# Mutating an antibody Fv against endoribonuclease YbeY

The target, endoribonuclease YbeY from a Chloroflexota bacterium: MEINIVIAPKFARRISHKELRAAATRVLAAETPDVINSLSIVIVGDRAMKNYNRRFHQVNAPTDVLSFASPLHDEYLGDVIISYDTAKENARRAGWRVRDELELLITHGILHLLGYDDATPGAREAMWRRQAEILEQVSANSWS

The starting Fv, numbered sequentially along each chain (H: heavy, L: light; target residues take no prefix): VH: EVQLVESGGGLVKPGGSLKLSCAASGFTVEEHGISWVRQTPEKRLEWVAMITPEDGEEYYPDSVKGRFTISRDNAKNTLYLQMSSLRSEDTAMYYCARRGGKMGFKYWGQGTLVTVSS VL: DIQMTQSPASQSASLGESVTITCLASQTVNYDLAWYQQKPGKSPQLLIYAASVLMDGVPSRFSGSGSGTKFSFKISSLQAEDFVSYYCQQYWNVPVTFGGGTKLEIK

Predicted structure:
Amino acid sequence: MEINIVIAPKFARRISHKELRAAATRVLAAETPDVINSLSIVIVGDRAMKNYNRRFHQVNAPTDVLSFASPLHDEYLGDVIISYDTAKENARRAGWRVRDELELLITHGILHLLGYDDATPGAREAMWRRQAEILEQVSANSWS
Amino acid sequence: EVQLVESGGGLVKPGGSLKLSCAASGFTVEEHGISWVRQTPEKRLEWVAMITPEDGEEYYPDSVKGRFTISRDNAKNTLYLQMSSLRSEDTAMYYCARRGGKMGFKYWGQGTLVTVSS
Amino acid sequence: DIQMTQSPASQSASLGESVTITCLASQTVNYDLAWYQQKPGKSPQLLIYAASVLMDGVPSRFSGSGSGTKFSFKISSLQAEDFVSYYCQQYWNVPVTFGGGTKLEIK
């Protein structure tokens, strides 16, 4: 599995490629997709995120993460686009680290690429439960 | 298994100071956000401090800001709450608590009682 | 700071009945709301997070709903062990804050 990490230059010193790759790897290891060779994690600012949201969804809703599944359904899973600016505000608001928020958003974004959705309350609950399980698995394993 | 064990509670006079400890096992305190939450005699729950993983940023509500200080000793895997200028309204059971992922507080200790009385 | 107003403060009910507890937030907390159960002499236990997601091992008779500023917690088909205290808590914004609690008593 190849995980492509693209970080906008102004955030490059604040974010660890290794940590982002590890977060994505943990989700993929937990979900064990059969035929997936690569995906991309892209970190941008709010301005770029607003352009992505407008251009591809035509929705003015603010968002912290967008997922674009590959239309080819071959070896490329898709793109997870995250706004660093929104992640930082979310982390400050909630009282935890930006890297904790980024791990959450990567997990959420990859689960969307794998076919989870949050369109109905039942689907959203299932997705959030799986998300929490994956994140807790990281916490338990850090003692090993 | 994750465990949190508080100690250091007791009787103290108004204006006094007290330092609480929270010994953690089953996880590394440096790797998780950990909080102190108190429960008053009226059974109200109040969050009173948190320290972030690694960077150690501290958060406090206005009710205790400037009087309480949270800290940790990574070598002992232990969290502390230094309380000063104590008031009768600080009388409570003090719990050490840790969040699960994007959850509320999944893990709690048994608590340690602090009584502020003349 | 976000104020959490929980009601009722106490509620009497019989075995097999259903009860609903509400929490109102003074401003939006999105879905970042938890429900706790607290048995006498014990620390709180997390039952529900993200407004509606049950923790592992929590019986399906417990449910939560809501978003934004208004949240509900329901226990269907009350069992004897359910007659304890319950708290809501927002974790959207620091300082995280709790509702005032609800003591559930058997008739």
């Amino acid at each position: 599995m190849e995980i492509n990490i693209v970080i906008a230059p102004k955030f490059a010193r604040r974010i660890s490629h290794k940590e982002l790759r590890a977060a994505a790897t943990r989700v993929l290891a937990a979900e064990t997709p059969d035929v997936i060779n690569s995906l991309s994690i892209v970190i941008v600012g709010d301005r770029a995120m607003k352009n992505y949201n407008r251009r591809f969804h035509q929705v003015n809703a603010p968002t912290d993460v967008l997922s674009f599944a590959s239309p080819l359904h071959d070896e490329y899973l898709g793109d997870v686009i995250i706004s660093y600016d929104t992640a930082k505000e979310n982390a400050r608001r909630a009282g935890w680290r930006v890297r904790d928020e980024l791990e959450l958003l990567i997990t959420h974004g990859i689960l969307h690429l794998l076919g989870y959705d949050d369109a109905t309350p039942g689907a959203r609950e299932a997705m959030w439960r799986r998300q929490a399980e994956i994140l807790e698995q990281v916490s338990a394993n850090s003692w090993s | 298994e994750v465990q949190l064990v508080e100690s250091g509670g007791g009787l103290v006079k108004p204006g006094g100071s007290l330092k609480l400890s929270c010994a953690a096992s089953g996880f590394t305190v440096e790797e998780h956000g950990i909080s102190w939450v108190r429960q008053t005699p009226e059974k109200r729950l109040e969050w009173v401090a948190m320290i972030t993983p690694e960077d150690g940023e501290e958060y406090y509500p206005d009710s205790v800001k400037g009087r309480f200080t949270i800290s940790r000793d990574n070598a002992k895997n232990t969290l502390y709450l230094q309380m000063s200028s104590l008031r009768s309204e600080d009388t409570a059971m003090y719990y050490c608590a840790r969040r699960g992922g994007k959850m509320g507080f999944k893990y709690w200790g048994q608590g340690t009682l602090v009584t502020v009385s003349s | 700071d976000i104020q959490m107003t929980q009601s009722p403060a106490s509620q009497s009910a019989s075995l097999g009945e259903s009860v609903t507890i509400t929490c109102l937030a003074s401003q939006t907390v999105n879905y970042d709301l938890a429900w706790y159960q607290q048995k006498p002499g014990k620390s709180p236990q997390l039952l529900i997070y993200a407004a509606s997601v049950l923790m592992d091992g929590v019986p399906s008779r417990f449910s939560g709903s809501g978003s934004g500023t208004k949240f509900s917690f329901k226990i269907s088909s009350l069992q004897a062990e359910d007659f304890v205290s319950y708290y809501c808590q927002q974790y959207w914004n620091v300082p995280v804050t709790f509702g005032g609690g609800t003591k559930l008593e058997i008739k």

All structures and outcomes here come from computational prediction of the complex and its interface, not from measurement.

## 1. H:54, H:59 and L:31

The first mutant changed E to W at position H:54, Y to D at H:59 and Y to S at L:31. H:E54, in CDR-H2, formed salt bridges with R97 and R99, while H:Y59 packed against G95 and L:Y31 against W128.

Predicted affinity fell sharply, and the mutant could not be placed reliably on the target. Losing a charge partner for the arginines together with two aromatic rings was probably too much. The starting Fv remained the working design.

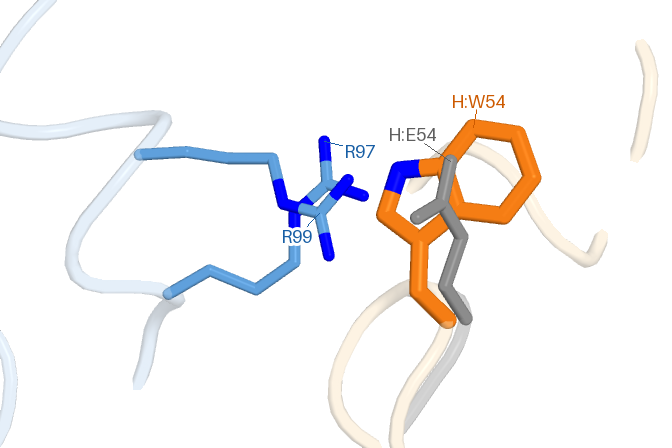
E to W at H:54 beside R97 and R99, overlaid on the earlier pose, with the old side chain gray, the new one orange and target residues blue. These views use one predicted model apiece and draw its polar contacts as dashes; the description keeps to bonds found in a majority of the models.

## 2. H:28, L:32 and L:56

This mutant changed T to F at position H:28, D to L at L:32 and D to F at L:56. H:T28 had no stable contact, L:D32 grazed R93, and L:D56 lay near the similarly charged E133.

The result was a steep fall in predicted affinity, with no dependable binding mode. Any relief of repulsion at E133 may have been outweighed by placing hydrophobic groups in polar surroundings.

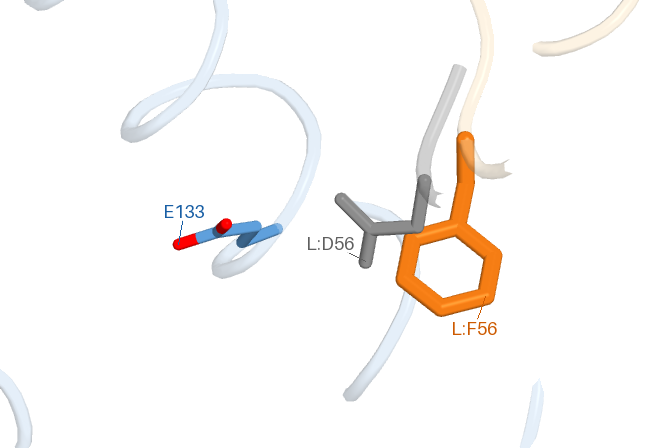
D to F at L:56, with E133.

## 3. H:107 and L:31

Two tyrosines were replaced: Y to M at position H:107 and Y to F at L:31. H:Y107 hydrogen-bonded to E136, and L:Y31 rested against W128.

Predicted affinity fell, and the pose became uncertain. Methionine cannot replace the hydroxyl bond to E136, a plausible cost, although the loss of the L:31 hydroxyl may also have mattered.

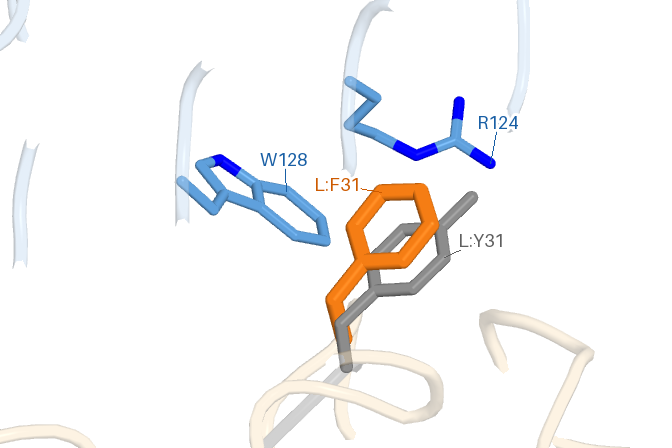
Y to F at L:31, with R124 and W128.

## 4. H:98, H:99 and H:103

In CDR-H3, the mutations were R to S at positions H:98 and H:99, and M to F at H:103. H:R98 formed a salt bridge with E136, H:R99 brushed A94 and W96, and H:M103 packed against A132.

Predicted affinity dropped a long way, and no convincing complex emerged. Serine has neither the reach nor the charge to pair with E136, and three changes together may have reshaped the loop.

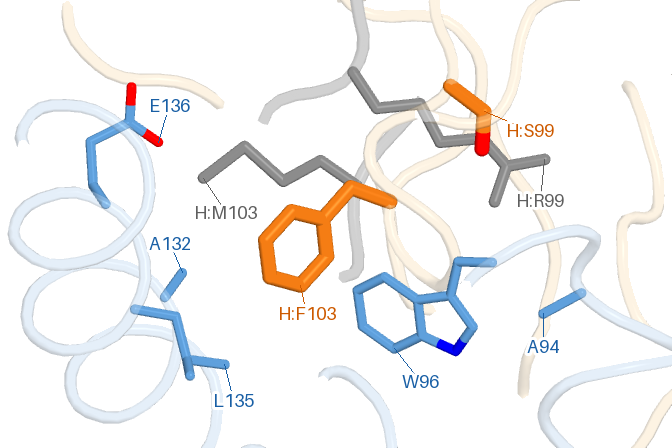
M to F at H:103 and R to S at H:99, with A94, W96, A132, L135 and E136.

## 5. H:54 and H:99

Next came E to T at position H:54 and R to K at H:99. The glutamate paired with the target's R97 and R99, while the binder's arginine lightly touched A94 and W96.

Predicted affinity went down, leaving the placement unresolved. As in the first mutant, the acid facing the arginines was gone. That is a likely cause, though neither mutant tested it alone.

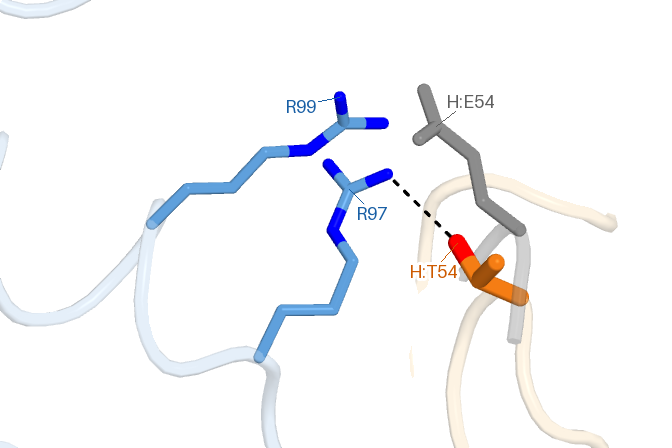
E to T at H:54, with R97 and R99.

## 6. H:98, H:107 and L:91

This mutant combined R to L at position H:98, Y to F at H:107 and Y to R at L:91. H:R98 and H:Y107 both bonded to E136, whereas L:Y91 had no persistent contact.

A large fall in predicted affinity followed, without a trustworthy pose. Neither leucine nor phenylalanine can satisfy a carboxylate, so E136 probably lost both partners. The charge added at L:91 may have contributed.

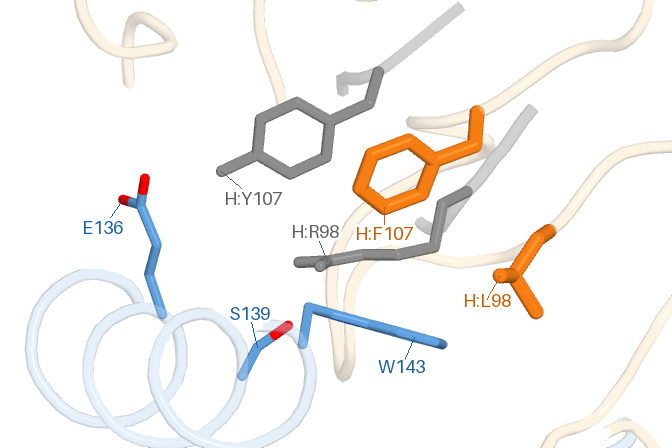
R to L at H:98 and Y to F at H:107, with E136, S139 and W143.

## 7. L:91

The only mutation was Y to N at position L:91, in CDR-L3, where the tyrosine made no lasting contact with the target.

Predicted affinity rose, and this became the working design. L:N91 made no stable contact either, but H:R99 now packed against W96. The effect therefore seems indirect: a smaller neighbor may have let CDR-H3 settle against the target.

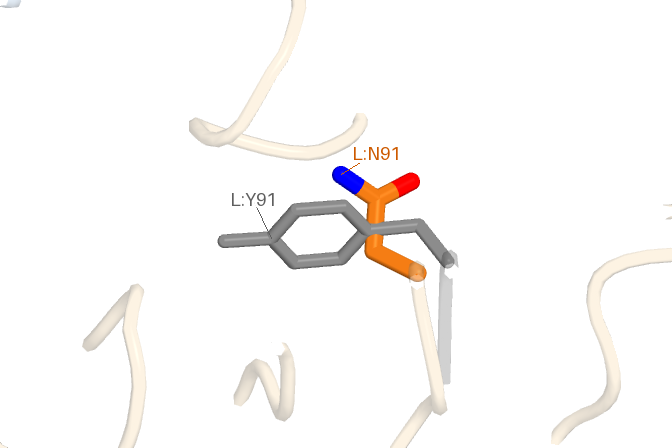
Y to N at L:91, with no target residue close enough to draw.

## 8. H:53 and L:93

Here the mutations were P to S at position H:53 and N to Q at L:93. H:P53 packed against R97, and L:N93 against R93.

Predicted affinity rose again, and both were carried forward. H:S53 hydrogen-bonded to R97, H:D55 gained packing against that arginine, and L:Q93 kept the contact with R93. A hydroxyl can accept a bond from arginine, as proline's ring cannot, which may explain the gain, although the mutations were not separated.

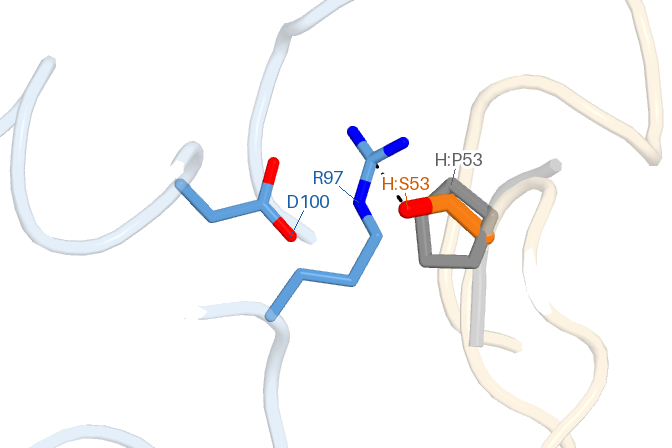
P to S at H:53, with R97 and D100.

## 9. L:49, L:53 and L:54

Around CDR-L2, the mutations were Y to E at position L:49, V to T at L:53 and L to V at L:54. The framework residue L:Y49 packed against A132, L:V53 lay on E125, W128 and R129, and L:L54 made a backbone hydrogen bond to R129.

Predicted affinity fell heavily, and no reliable pose was found. This target helix probably prefers nonpolar packing, and its glutamates may have repelled the new acid.

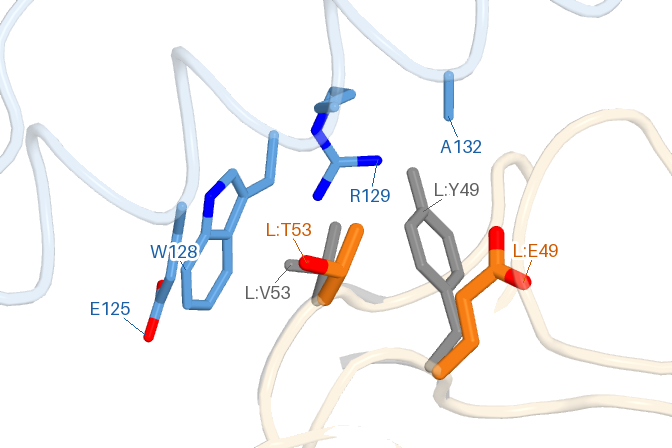
V to T at L:53 and Y to E at L:49, overlaid on the earlier pose, with E125, W128, R129 and A132.

## 10. H:34, H:59 and L:94

This mutant changed I to V at position H:34, Y to W at H:59 and V to I at L:94. H:I34 had no stable contact. H:Y59 and L:V94 packed against G95, and L:V94 also bonded backbone to backbone with R93.

Predicted affinity was essentially unchanged, so the working design stood. L:I94 kept valine's contacts, as might be expected of a similar side chain. H:V34 still lacked a partner, H:W59 only grazed R92, and H:K102 came near the positive R93.

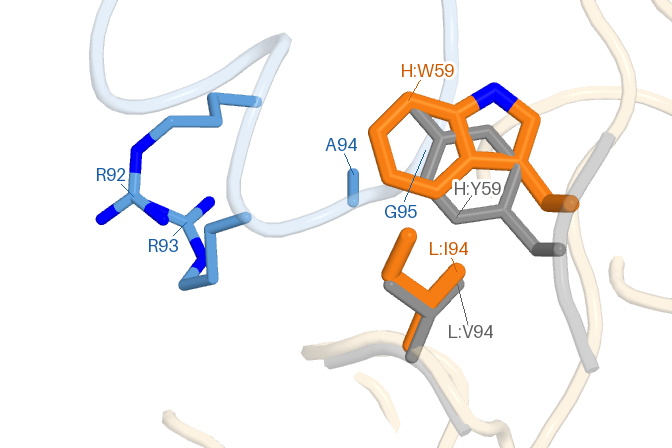
V to I at L:94 and Y to W at H:59, with R92, R93, A94 and G95.

## 11. H:31, H:101 and L:95

The mutations were E to S at position H:31, G to F at H:101 and P to L at L:95. H:E31 packed against A140, H:G101 skimmed W96, W143 and S144, and L:P95 had no persistent contact.

Predicted affinity rose, and all three entered the working design. H:F101 packed among W96, D100, L104, L135 and W143, with a backbone hydrogen bond to E136. H:S31 made a backbone hydrogen bond to S142, and both it and H:G33 paired with the backbone of W143. H:R99 bonded to the backbones of G95 and S144, while L:L95 still had no stable contact.

The ring plausibly filled a hydrophobic hollow that glycine left empty, while CDR-H1 secured the target's C-terminal tail, though no mutation was isolated. The gain came despite losing the contacts of H:D55 with R97, H:Y59 with G95 and H:Y107 with E136.

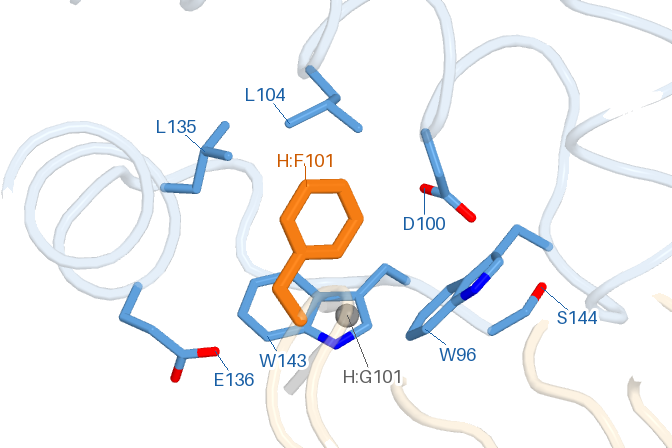
G to F at H:101, with W96, D100, L104, L135, E136, W143 and S144.

## 12. H:98 and L:52

Two acids were introduced: R to E at position H:98 and S to D at L:52. By now H:R98 only brushed W143, and L:S52 grazed E125.

Predicted affinity fell, and the pose shifted. L:D52 formed a salt bridge with R124 and CDR-H3 gained contacts with Q137 and V138, but H:E98 had no stable partner and H:S31, H:H32 and H:G33 lost their hold on W143. The new contacts apparently did not repay the loss at the tail.

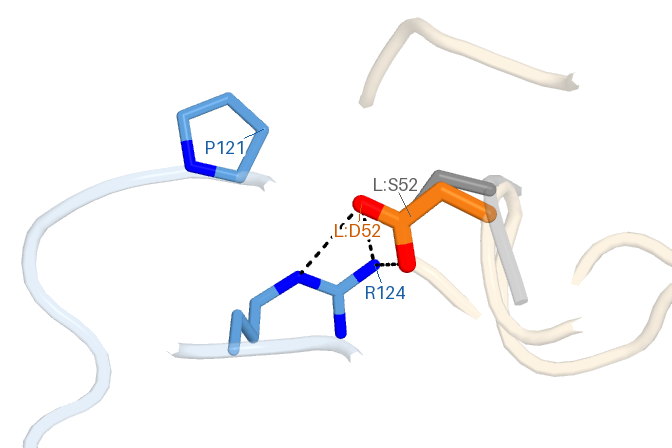
S to D at L:52, with P121 and R124.

## 13. H:102, L:52 and L:93

This mutant changed K to F at position H:102, S to A at L:52 and Q to Y at L:93. H:K102 packed against W96 and L104 and formed a salt bridge with E101. L:S52 lightly touched E125, as L:Q93 did R93 and A94.

Predicted affinity declined. L:A52 packed against E125, L:Y93 packed against R93, and H:Y107 regained its bond to E136. However, H:F102 kept only L104, and the backbone bonds to W143 and G95 disappeared. Lysine probably suits this site because it offers both a nonpolar stem and a charged tip.

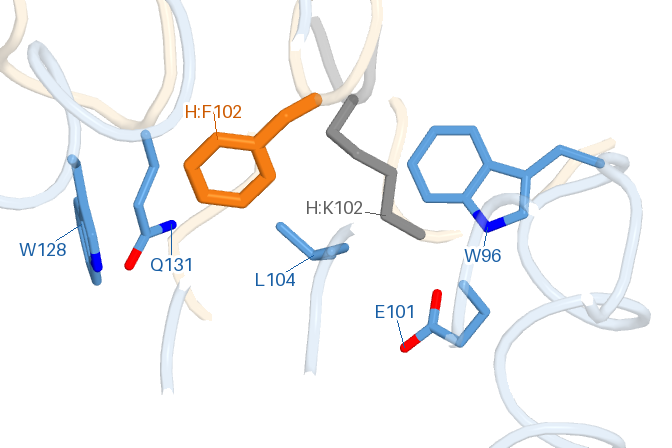
K to F at H:102, with W96, E101, L104, W128 and Q131.

## 14. H:101 and L:56

The mutations were F to Y at position H:101 and D to K at L:56. H:F101 sat among W96, D100, L104, L135 and W143 and bonded through its backbone to E136, while L:D56 remained near E133.

Predicted affinity fell. H:Y101 kept W96 and L104 and now packed against and hydrogen-bonded to E101, but lost the other contacts. The backbone bonds to W143 and G95 went too, and L:K56 found no stable partner. The hydroxyl may have drawn the ring out of its hydrophobic seat, though the lysine's role was not separated.

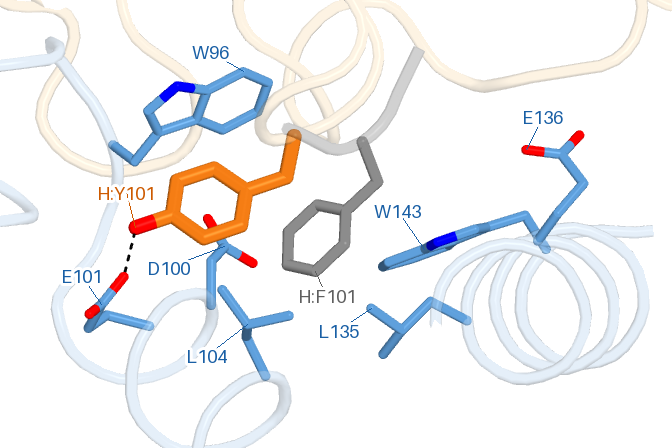
F to Y at H:101, with W96, D100, E101, L104, L135, E136 and W143.

## 15. L:93

A single mutation, Q to N at position L:93, restored the starting residue. The glutamine had only skimmed R93 and A94.

Predicted affinity held about level, and glutamine was retained. Asparagine made the same faint contacts, while L:V53 lost its packing against E125. Amide length seems unimportant here, which hints that H:S53 mattered more in mutant 8, although the background had since changed.

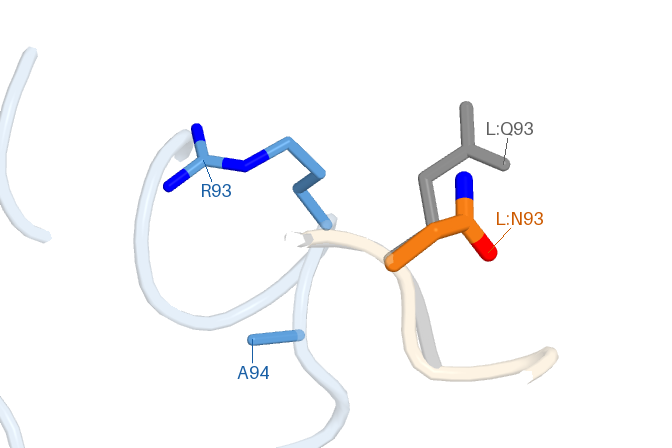
Q to N at L:93, with R93 and A94.

## 16. H:102 and L:94

This mutant changed K to Y at position H:102 and V to E at L:94. H:K102 engaged W96, L104 and E101. L:V94 packed against A94 and G95 and shared a backbone bond with R93.

Predicted affinity fell steeply, and the complex could not be modelled with confidence. A ring had again replaced the charge facing E101, and an acid against the small nonpolar patch at A94 and G95 may have compounded the loss.

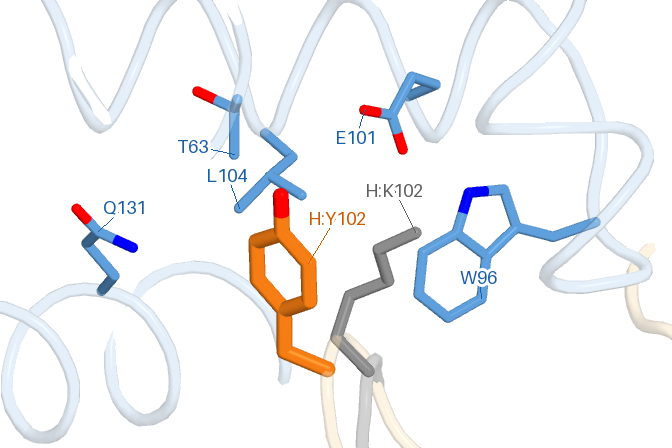
K to Y at H:102, with T63, W96, E101, L104 and Q131.

## The final design and what YbeY favors

The best design was mutant 11, with a confidently modelled interface and a predicted affinity far above the starting Fv's. It carried E to S at H:31, P to S at H:53, G to F at H:101, Y to N at L:91, N to Q at L:93 and P to L at L:95.

Its sequence: VH: EVQLVESGGGLVKPGGSLKLSCAASGFTVESHGISWVRQTPEKRLEWVAMITSEDGEEYYPDSVKGRFTISRDNAKNTLYLQMSSLRSEDTAMYYCARRGFKMGFKYWGQGTLVTVSS VL: DIQMTQSPASQSASLGESVTITCLASQTVNYDLAWYQQKPGKSPQLLIYAASVLMDGVPSRFSGSGSGTKFSFKISSLQAEDFVSYYCQQNWQVLVTFGGGTKLEIK

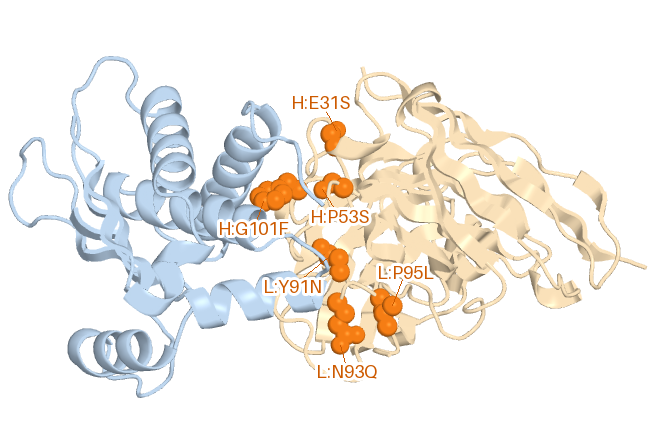
The final complex, with the target pale blue, the binder pale orange and side chains that differ from the start as orange spheres.

The predictions favor a nonpolar aromatic ring at H:101, seated among W96, L104, L135 and W143, and a long, positive side chain at H:102 to reach E101. They also favor backbone bonds to the target's tail from H:S31, H:G33 and H:R99, the last of which also holds the A94 to W96 loop. Complementary charges flank this center, with H:E54 facing R97 and R99 and H:K106 facing E136.

On the light chain, the favored pattern is aromatic or small nonpolar packing from L:Y31, L:Y49, L:A50 and L:V53 along the helix bearing W128 and A132. L:W92 and a valine or isoleucine at L:94 hold the backbone around R93. Asparagine is preferred to tyrosine at L:91, apparently indirectly, while either amide serves at L:93.

The predictions argue against removing the acid at H:54 or the arginine at H:98, adding a hydroxyl to the H:101 ring, putting aromatics at H:102, or placing acids at L:49 and L:94. These warnings rest on combined mutations, so each is an inference. New peripheral contacts did not raise predicted affinity in mutants that lost their grip on W143.